Design review: a 78-residue minibinder against a cupin domain-containing protein

The target is a cupin domain-containing protein from Pelagibacterium sp. YIM 151497.

Target sequence: MALAHVEPGASRNLLHEPQTAKSTALVKTDAFEAINLVVPQGRIIAPHDVEGPITLYCIKGRVALVLEEKEVEMQTGDWLHLEGGITHGLRGVEEARLILTIIYVQG

Starting binder design: GLHRIRAYRIDENGNETLVKEREVELPSNVAPLLLTDPDGRAIIAPIPENFKLSKGEQLTITFTWDDEDFKVIIIRLN

Modelled complex:
Amino acid sequence: MALAHVEPGASRNLLHEPQTAKSTALVKTDAFEAINLVVPQGRIIAPHDVEGPITLYCIKGRVALVLEEKEVEMQTGDWLHLEGGITHGLRGVEEARLILTIIYVQG
Amino acid sequence: GLHRIRAYRIDENGNETLVKEREVELPSNVAPLLLTDPDGRAIIAPIPENFKLSKGEQLTITFTWDDEDFKVIIIRLN
Repeated sequence: MALAHVEPGASRNLLHEPQTAKSTALVKTDAFEAINLVVPQGRIIAPHDVEGPITLYCIKGRVALVLEEKEVEMQTGDWLHLEGGITHGLRGVEEARLILTIIYVQG
Repeated sequence: GLHRIRAYRIDENGNETLVKEREVELPSNVAPLLLTDPDGRAIIAPIPENFKLSKGEQLTITFTWDDEDFKVIIIRLN
């Protein structure tokens, strides 16, 4: 079932999401979007780059963030950001949920 | 192997508009596939668990992401 976007000022507890594995869009504005991203154990989100900067927050589970020259393990509670245009992928070490925020760049 | 990905947005009348084309190495355990449209917005496409294509084969996936309909065509190039 598709979930409605989170309204400004409304809270949503993302740790109580069902364990069934679907990524969902949380919000899209003119400036950014946020996604509850599910990475199944043993699966890979292939390396890609987004023009704008991103943040990743692992709210559950464990992933390997794959960068061109290294991997960075992220577990529950870990947060990081990447500059725009940096190629990255994710590999599920344990089934994981991350909040991916994409900051749109204006041309 | 190297694959070509074409992603289309499908409007309410069934018209298809190309929003992304790229060539990329895809392993057989990819799932999901994350793409971006020209405005930098994410599109997350499901990939079947036993994804494997031989050279020249293609896979077509129709799906909904964030209340929009999409079609993704993946063809193995080598």

Every structure here is computed, and the effect of each sequence change is likewise inferred from a model's confidence in the predicted interface, not measured in a laboratory.

1. The first step makes a single substitution in the starting design, Pro32 to Val, and the result is a far better predicted binder. It becomes the template, meaning the running best on which the next step is built. Residue 32 lies on the binder's third strand, where Pro rests against the target's Ile45 and makes no hydrogen bond. Val keeps that contact and adds backbone hydrogen bonds to the backbones of target Ile44 and Ala46. A likely reason is that Pro has no backbone N-H to offer, whereas Val does, so the binder strand can pair more fully with the target strand. Nearby, Val30 now also touches Ile44, while Asn29 gives up some of its contacts.

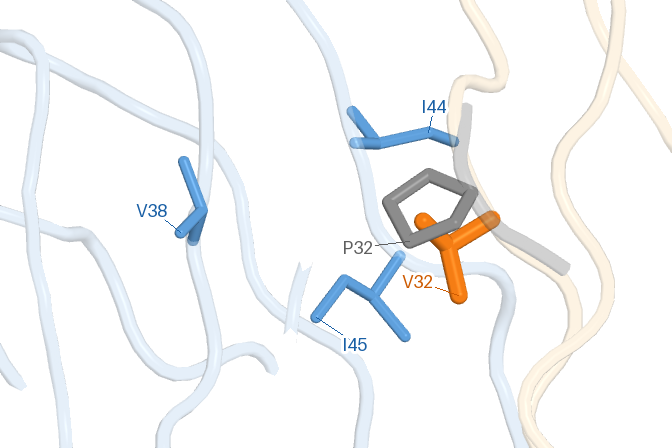
Pro32 to Val, with the old side chain in gray, the new one in orange and target residues Val38, Ile44 and Ile45 in blue. The close-ups each come from a single predicted structure, whose polar contacts are dashed; some don't hold up in repeat predictions, and the text doesn't count them.

2. Three substitutions are made together: Gly40 to Asp, Asp66 to Glu and Asp67 to Glu. The trio comes out far behind in the prediction, and the template stays as it was. Gly40, on the fourth strand, only grazes target residues Glu33, Ile102 and Tyr104. Asp in its place hydrogen-bonds through its side chain to the backbone of Glu51 and Gly52, but it also sits close to the acidic side chain of Glu51. In the loop after the fifth strand, Glu66 keeps a hydrogen bond to His5 but loses the salt bridge that Asp66 makes with Lys28, and Glu67 loses a faint contact with Ala2. Like charges at Glu51 may contribute, though three changes at once leave the blame unassigned.

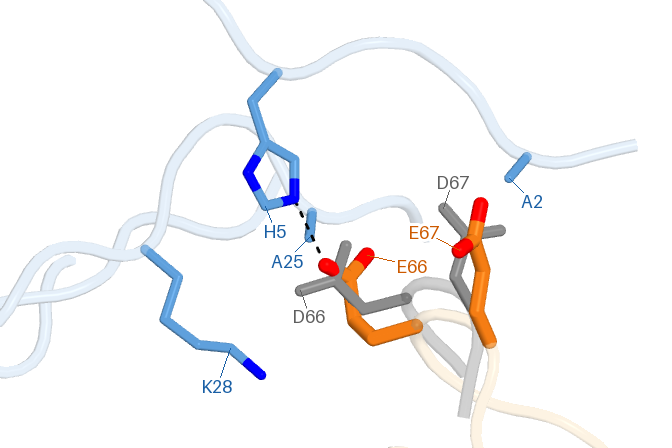
Asp66 to Glu and Asp67 to Glu, shown with target residues Ala2, His5, Ala25 and Lys28.

3. The next trio is Ala31 to Pro, Leu33 to Lys and Trp65 to Phe. It is computed to be strongly unfavorable, and it is set aside. In the template, Ala31 pairs backbone to backbone with target Ile44 and lies against Arg43, Leu33 lightly meets Ala46, and Trp65 covers Ser23, Thr24, Ala25 and Ile35. The model cannot place the changed binder with any confidence, so there are no new contacts to compare. Pro at position 31 cannot offer the backbone N-H that Ala has, which may be part of the problem, but the three effects cannot be separated.

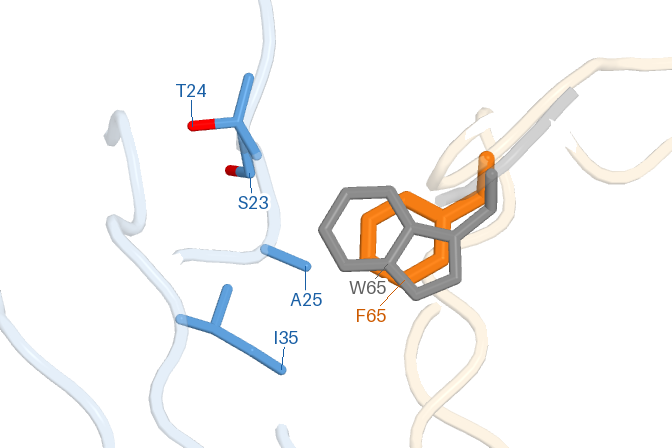
Trp65 to Phe, shown with target residues Ser23, Thr24, Ala25 and Ile35.

4. Val24 to Ser, Ala42 to His and Glu49 to Met are tried together, giving a poorer predicted binder, so the template is kept. The visible change is at residue 42 on the fourth strand. Ala42 offers only a backbone hydrogen bond to target Glu33. His42 keeps that bond, adds one from its side chain to the same Glu, and reaches Ile35, His48, Val50 and Ile102. Meanwhile, Val32 loses its backbone pairing with Ile44 and Ala46, the very bonds that arrived with Val. That loss may outweigh the added contacts. Ser24 and Met49 touch the target as lightly as the residues they replace, and none of the three can be singled out.

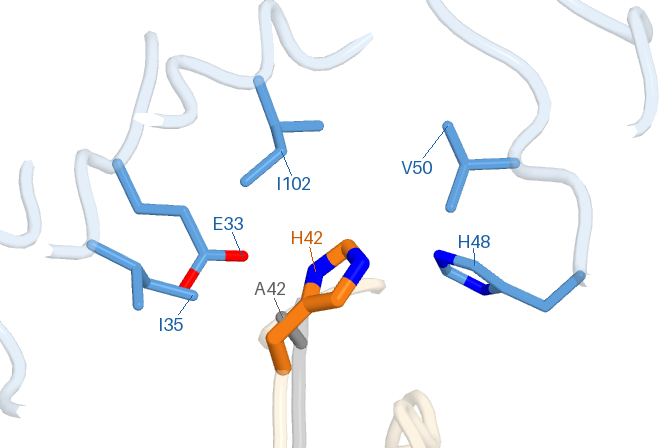
Ala42 to His, shown with target residues Glu33, Ile35, His48, Val50 and Ile102.

5. Gly40 to Asp now appears alone, and it makes a poorer predicted binder; the template does not change. As in the earlier trio, the Asp side chain hydrogen-bonds to the backbone of target Glu51 and Gly52 and lies against Val50 and Glu51. It also brings a negative charge close to Glu51, and Val32 loses its backbone pairing with Ile44. Repulsion between the two acids is a reasonable inference for the setback. The test shows that this substitution is unfavorable by itself, although the trio containing it fell further behind.

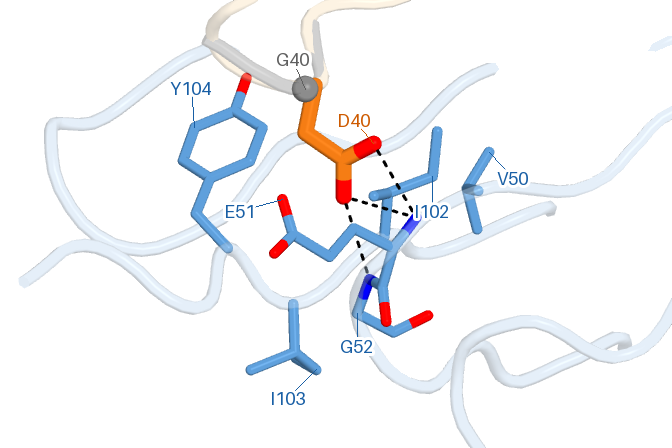
Gly40 to Asp, shown with target residues Val50, Glu51, Gly52, Ile102, Ile103 and Tyr104.

6. Leu34 to Tyr, on the third strand, is a far poorer predicted binder, and Leu34 remains in the template. Leu34 rests against target His48. Tyr34 touches much more: Ile45, His48, Val50, His88, Leu100 and Ile102, with a backbone hydrogen bond to His48 as well. The one recorded loss is the backbone pairing between binder Val32 and target Ile44. A longer list of contacts would suggest a gain, and the contacts do not explain so large a drop. Tyr is much bulkier than Leu, so crowding is possible, but that is only a guess.

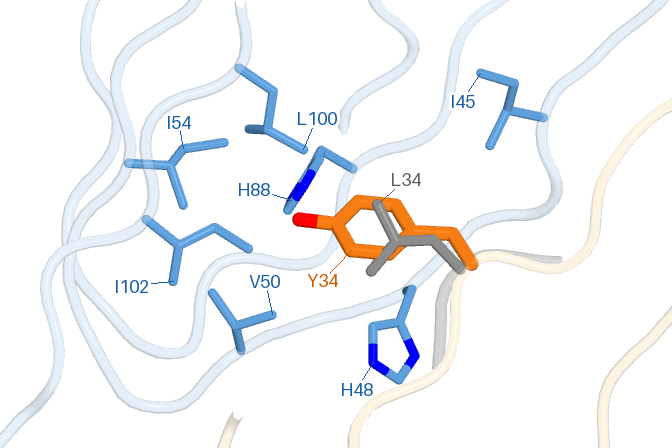
Leu34 to Tyr, shown with target residues Ile45, His48, Val50, Ile54, His88, Leu100 and Ile102.

7. Arg22 to His, Asn29 to Gln and Glu49 to Ser go in together and come out far behind in the prediction, leaving the template unchanged. Before the change, the Arg22 side chain hydrogen-bonds to the backbone of target Pro47. Asn29, in the loop before the third strand, uses its side chain to reach the backbone of Gly42 and its own backbone to pair with Ile44. Glu49 comes only lightly near Arg43. Afterward, the binder has no dependable placement, so the fate of these contacts is unknown. Gln is one carbon longer than Asn and might not fit the same spot, but the step does not isolate it.

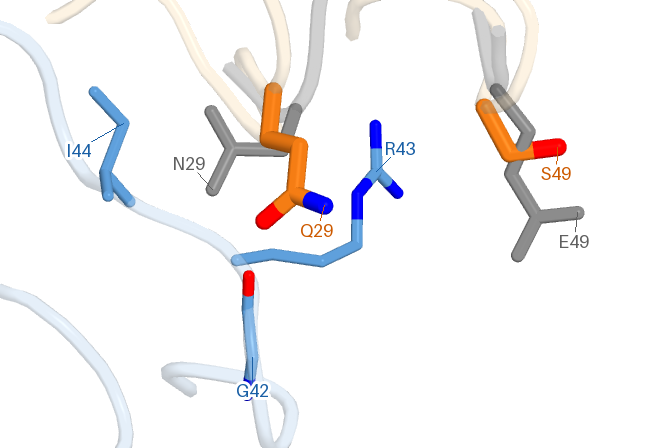
Asn29 to Gln and Glu49 to Ser, with the variant laid onto the earlier pose beside target residues Gly42, Arg43 and Ile44.

8. This step combines Arg22 to Glu, Val24 to Ala and Leu34 to Tyr. The combination is computed to be far less favorable, and it is not carried forward. Glu22 loses the side-chain hydrogen bond to the backbone of Pro47, and Ala24 loses a light touch on the same residue. Tyr34 lies against target Ile35, Val50 and Ile102 and hydrogen-bonds to His48. Elsewhere, Pro27 and Val30 lose contact with Ile44, and Asn29 loses its bond to Gly42. Since Tyr34 alone already falls far behind, it probably accounts for some of this result; what the other two add is unclear.

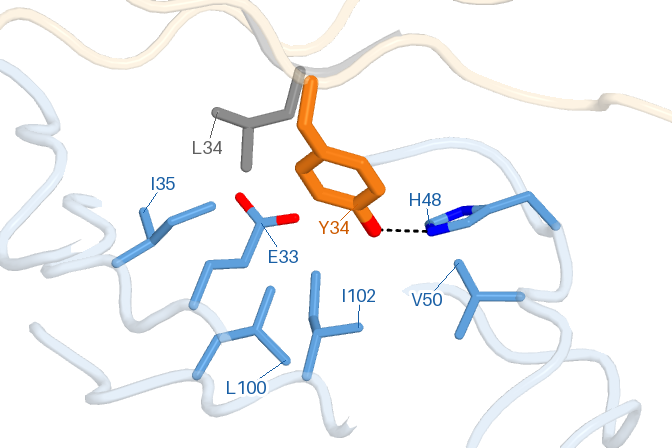
Leu34 to Tyr, with the old binder laid onto the new pose beside target residues Glu33, Ile35, His48, Val50, Leu100 and Ile102.

9. Asn29 to Val is tested by itself and makes a poorer predicted binder, so Asn29 stays. Val keeps the backbone pairing with target Ile44, gains a backbone hydrogen bond to Arg43 and rests its side chain on Ile44. What it cannot keep is the side-chain hydrogen bond to the backbone of Gly42, because Val has no polar group. The inference is that this polar contact is worth more here than the added greasy one.

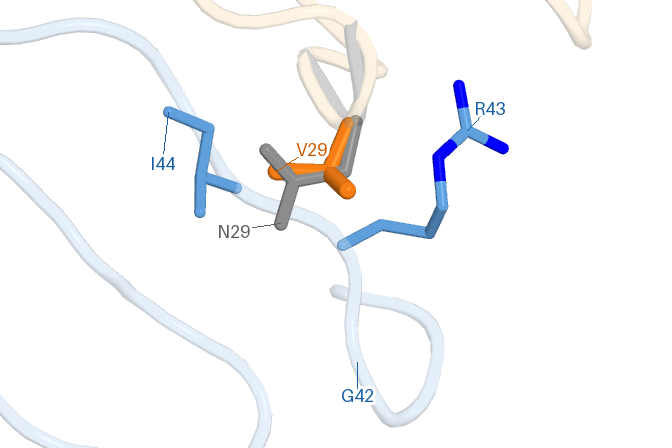
Asn29 to Val, shown with target residues Gly42, Arg43 and Ile44.

10. Leu26 to Phe, on the second strand, comes out behind in the prediction, and the template stands. Leu26 makes only slight contact with target Ala46, and Phe26 makes no lasting contact at all. Its neighbors shift: Val30 moves its contact from Ile44 to Ala46, and Asn29 gains a backbone hydrogen bond to Arg43. The larger aromatic ring may disturb the surrounding loop, though the contacts alone do not settle the matter.

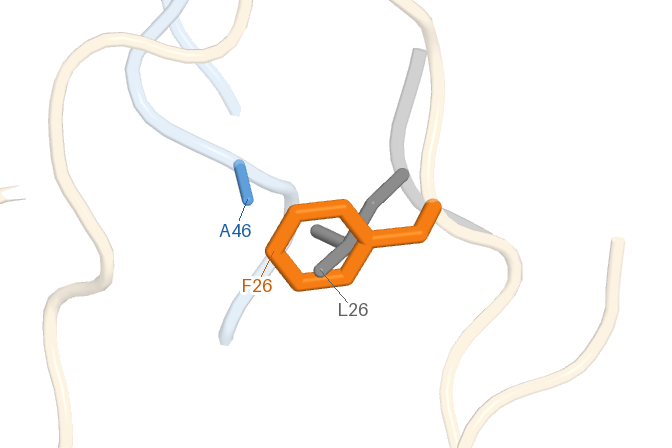
Leu26 to Phe, shown with target residue Ala46.

11. Ala31 to Gly is computed to be unfavorable, and Ala31 is retained. This loop residue pairs backbone to backbone with target Ile44, and Gly preserves that bond. The methyl group's contact with Arg43 disappears, and both Pro27 and Val30 let go of Ile44, while Asn29 and Val30 pick up contacts with Ile44 and Ala46 respectively. Gly is also more flexible than Ala, which may loosen a loop that has to hold its shape.

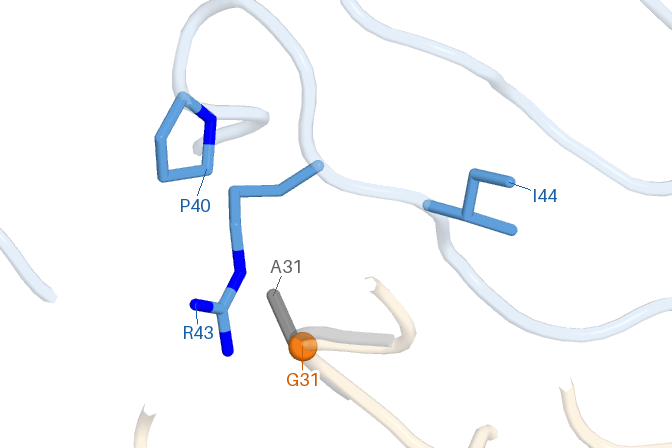
Ala31 to Gly, shown with target residues Pro40, Arg43 and Ile44.

12. Val24 to Gln, Val32 to Gln and Ile75 to Thr are introduced together, and the trio is a better predicted binder. All three enter the template. Gln24 hydrogen-bonds through its side chain to the backbone of target Pro47, a bond that Arg22 gives up. Gln32 keeps the backbone pairing with Ile44 and Ala46 and the contact with Ile45, while its side chain adds hydrogen bonds to Ser23 and to the backbone of Val38. Residue 75, on the sixth strand, does not touch the target before or after. The new polar contacts are a plausible source of the gain, but the share owed to each substitution is unknown.

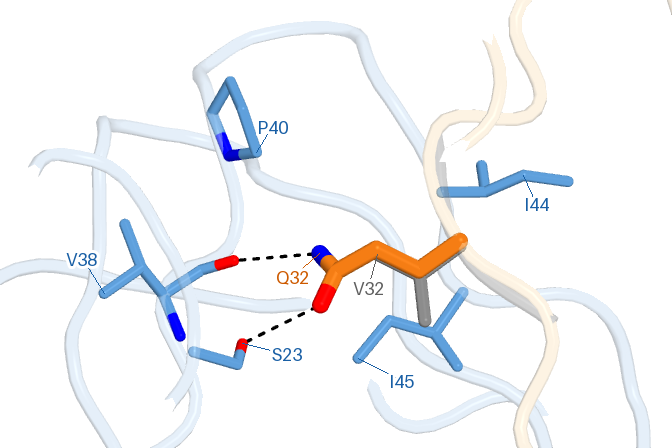
Val32 to Gln, shown with target residues Ser23, Val38, Pro40, Ile44 and Ile45.

13. Glu49 to Ile, in a loop of the new template, gives a poorer predicted binder and is not kept. Both side chains only skim target Arg43, and the sole other change is a new contact between Val30 and Ala46. The contacts therefore say little. One inference is charge: Glu is negative and Arg43 positive, so even a loose attraction would be lost with Ile.

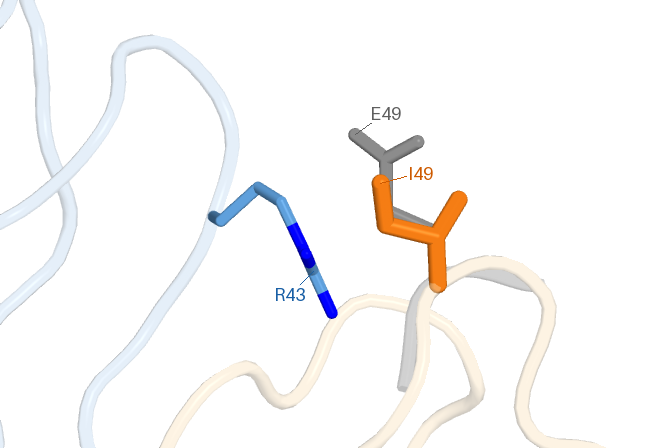
Glu49 to Ile, shown with target residue Arg43.

14. Glu49 to Ala follows at the same position and also falls behind in the prediction, so Glu49 remains. The slight contact with target Arg43 persists, and no other contact changes. Ala is small where Ile is bulky, yet both fare worse than Glu. What they share is the missing negative charge, which fits the same inference without proving it.

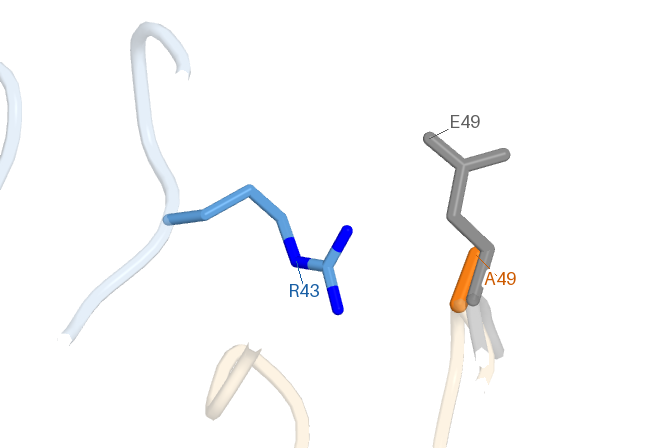
Glu49 to Ala, shown with target residue Arg43.

15. Gln32 to Lys is a poorer predicted binder, and the template keeps Gln. Lys32 still pairs through its backbone with target Ile44 and Ala46, still lies against Ile45, and still hydrogen-bonds through its side chain to the backbone of Val38. The hydrogen bond to Ser23 is gone, and binder Ile44 loses its contact with target Ile35. Losing the Ser23 bond is the simplest explanation, since the rest of this residue's contacts survive.

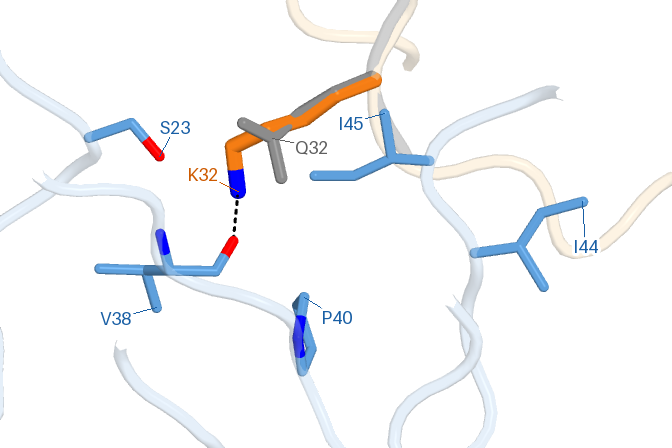
Gln32 to Lys, shown with target residues Ser23, Val38, Pro40, Ile44 and Ile45.

16. Pro27 to Ile, Gly40 to Arg and Asp67 to Pro form the next trio, which is computed to be far less favorable; the template holds. Ile27 still rests against target Ile44. Arg40 hydrogen-bonds through its side chain to the backbone of Val105. Pro67 trades a faint touch on Ala2 for one on Lys28, and neighboring Asp66 drops its contacts with His5 and Ala25 in favor of Ala2. Pro is rigid and may disturb the loop that positions Asp66, but the trio does not show which change does the damage.

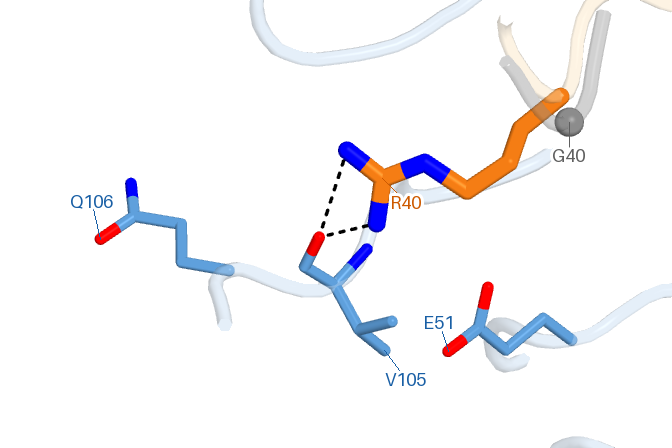
Gly40 to Arg, shown with target residues Glu51, Val105 and Gln106.

17. Ala7 to Ile, Ala31 to Val and Trp65 to Tyr together make a poorer predicted binder, and none is adopted. Ile7, on the first strand, is away from the target, as Ala7 is. Val31 keeps both the backbone pairing with target Ile44 and the contact with Arg43. At residue 65, on the fifth strand, Trp lies firmly over Ser23, Thr24, Ala25 and Ile35, whereas Tyr touches them only weakly. A new salt bridge between Arg22 and target Asp49 does not rescue the design. The smaller ring's weaker cover is a likely factor, though not an isolated one.

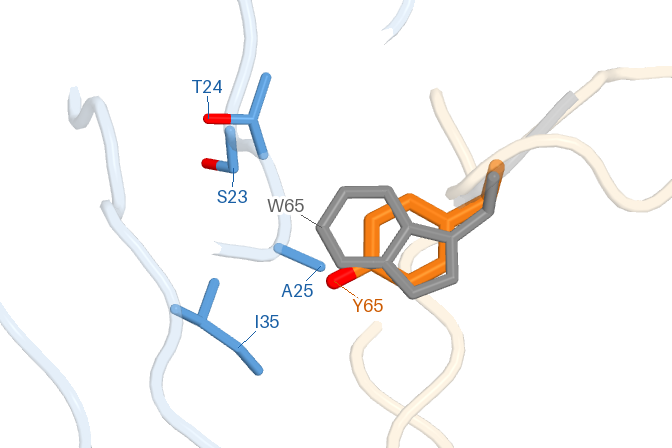
Trp65 to Tyr, shown with target residues Ser23, Thr24, Ala25 and Ile35.

18. Glu49 to Pro, Lys55 to Pro and Thr62 to Tyr are combined, and the trio comes out behind in the prediction; the template is unchanged. Pro49 skims target Arg43 much as Glu49 does, and residues 55 and 62 do not touch the target in either version. The contacts offer no explanation. Loss of the negative charge at position 49 is again consistent with the result, but the other two substitutions may matter just as much.

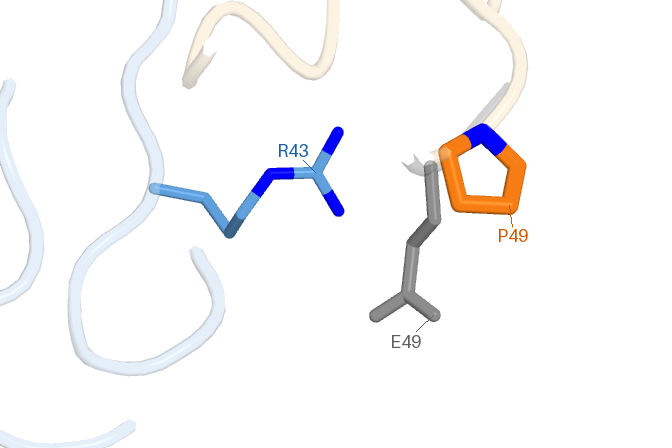
Glu49 to Pro, shown with target residue Arg43.

19. Asp67 to Ala leaves the prediction essentially level, and the template keeps Asp67. This loop residue has only a faint contact with target Ala2, and Ala gives up even that. No other contact changes. With so little at stake in the original contact, an even result is unsurprising.

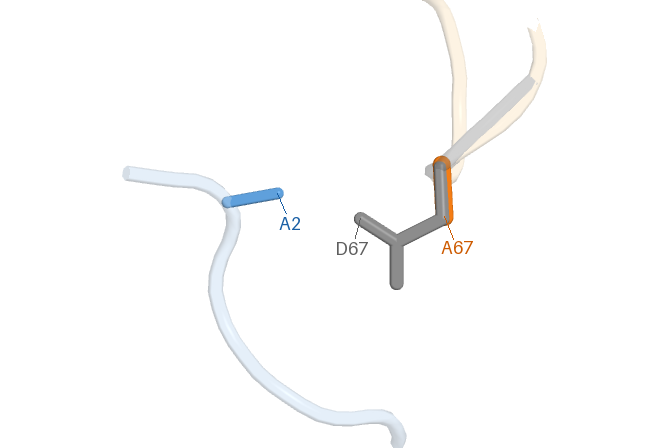
Asp67 to Ala, shown with target residue Ala2.

The best design overall is therefore the template from step 12, which carries Gln24, Gln32 and Thr75 and is a far better predicted binder than the starting design.

Final binder design: GLHRIRAYRIDENGNETLVKEREQELPSNVAQLLLTDPDGRAIIAPIPENFKLSKGEQLTITFTWDDEDFKVIITRLN

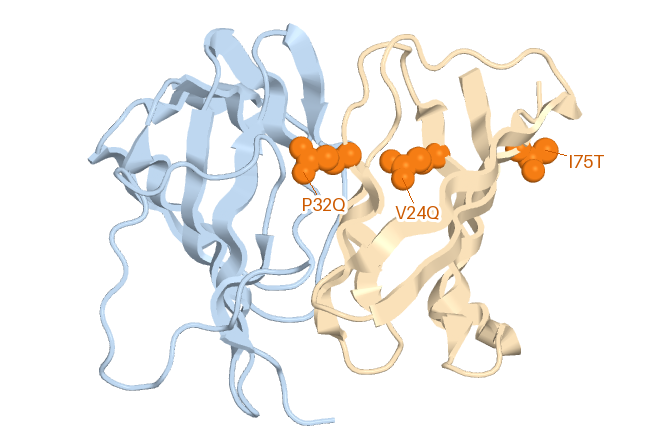
The whole final complex, with the target in pale blue, the binder in pale orange and the side chains that differ from the start as orange spheres.

What this target wants, as far as the predictions show, is a binder whose loop and third strand pair closely with the target's edge from Gly42 to Ala46. Position 32 is central. The predictions favor a residue that can pair through its backbone, as Val does and Pro does not, and they prefer Gln to Lys there; Gln's advantage over Val is seen only alongside two other changes. At position 29 they favor Asn, whose side chain reaches the backbone of Gly42, and at 31 they favor Ala over Gly. Gln24 belongs to the better combination and supplies a polar contact at Pro47, but its own share is untested.

The other side of the interface rests on Trp65, a broad aromatic over Ser23, Thr24, Ala25 and Ile35, and on Asp66, whose negative charge suits Lys28 and which also bonds to His5. Keeping both is the cautious choice, since their replacements fail only in company. Glu49 is favored over every alternative tried, two of them alone, and a negative charge near Arg43 is the simplest common thread.

The predictions advise against Tyr at 34, Phe at 26 and an acid at 40 beside Glu51. Position 67 appears tolerant of Ala. The broader lesson is that added contacts do not guarantee a better prediction: Tyr34 and His42 both touch more of the target, yet the designs carrying them fall behind, and in each case the backbone pairing at position 32 is weakened.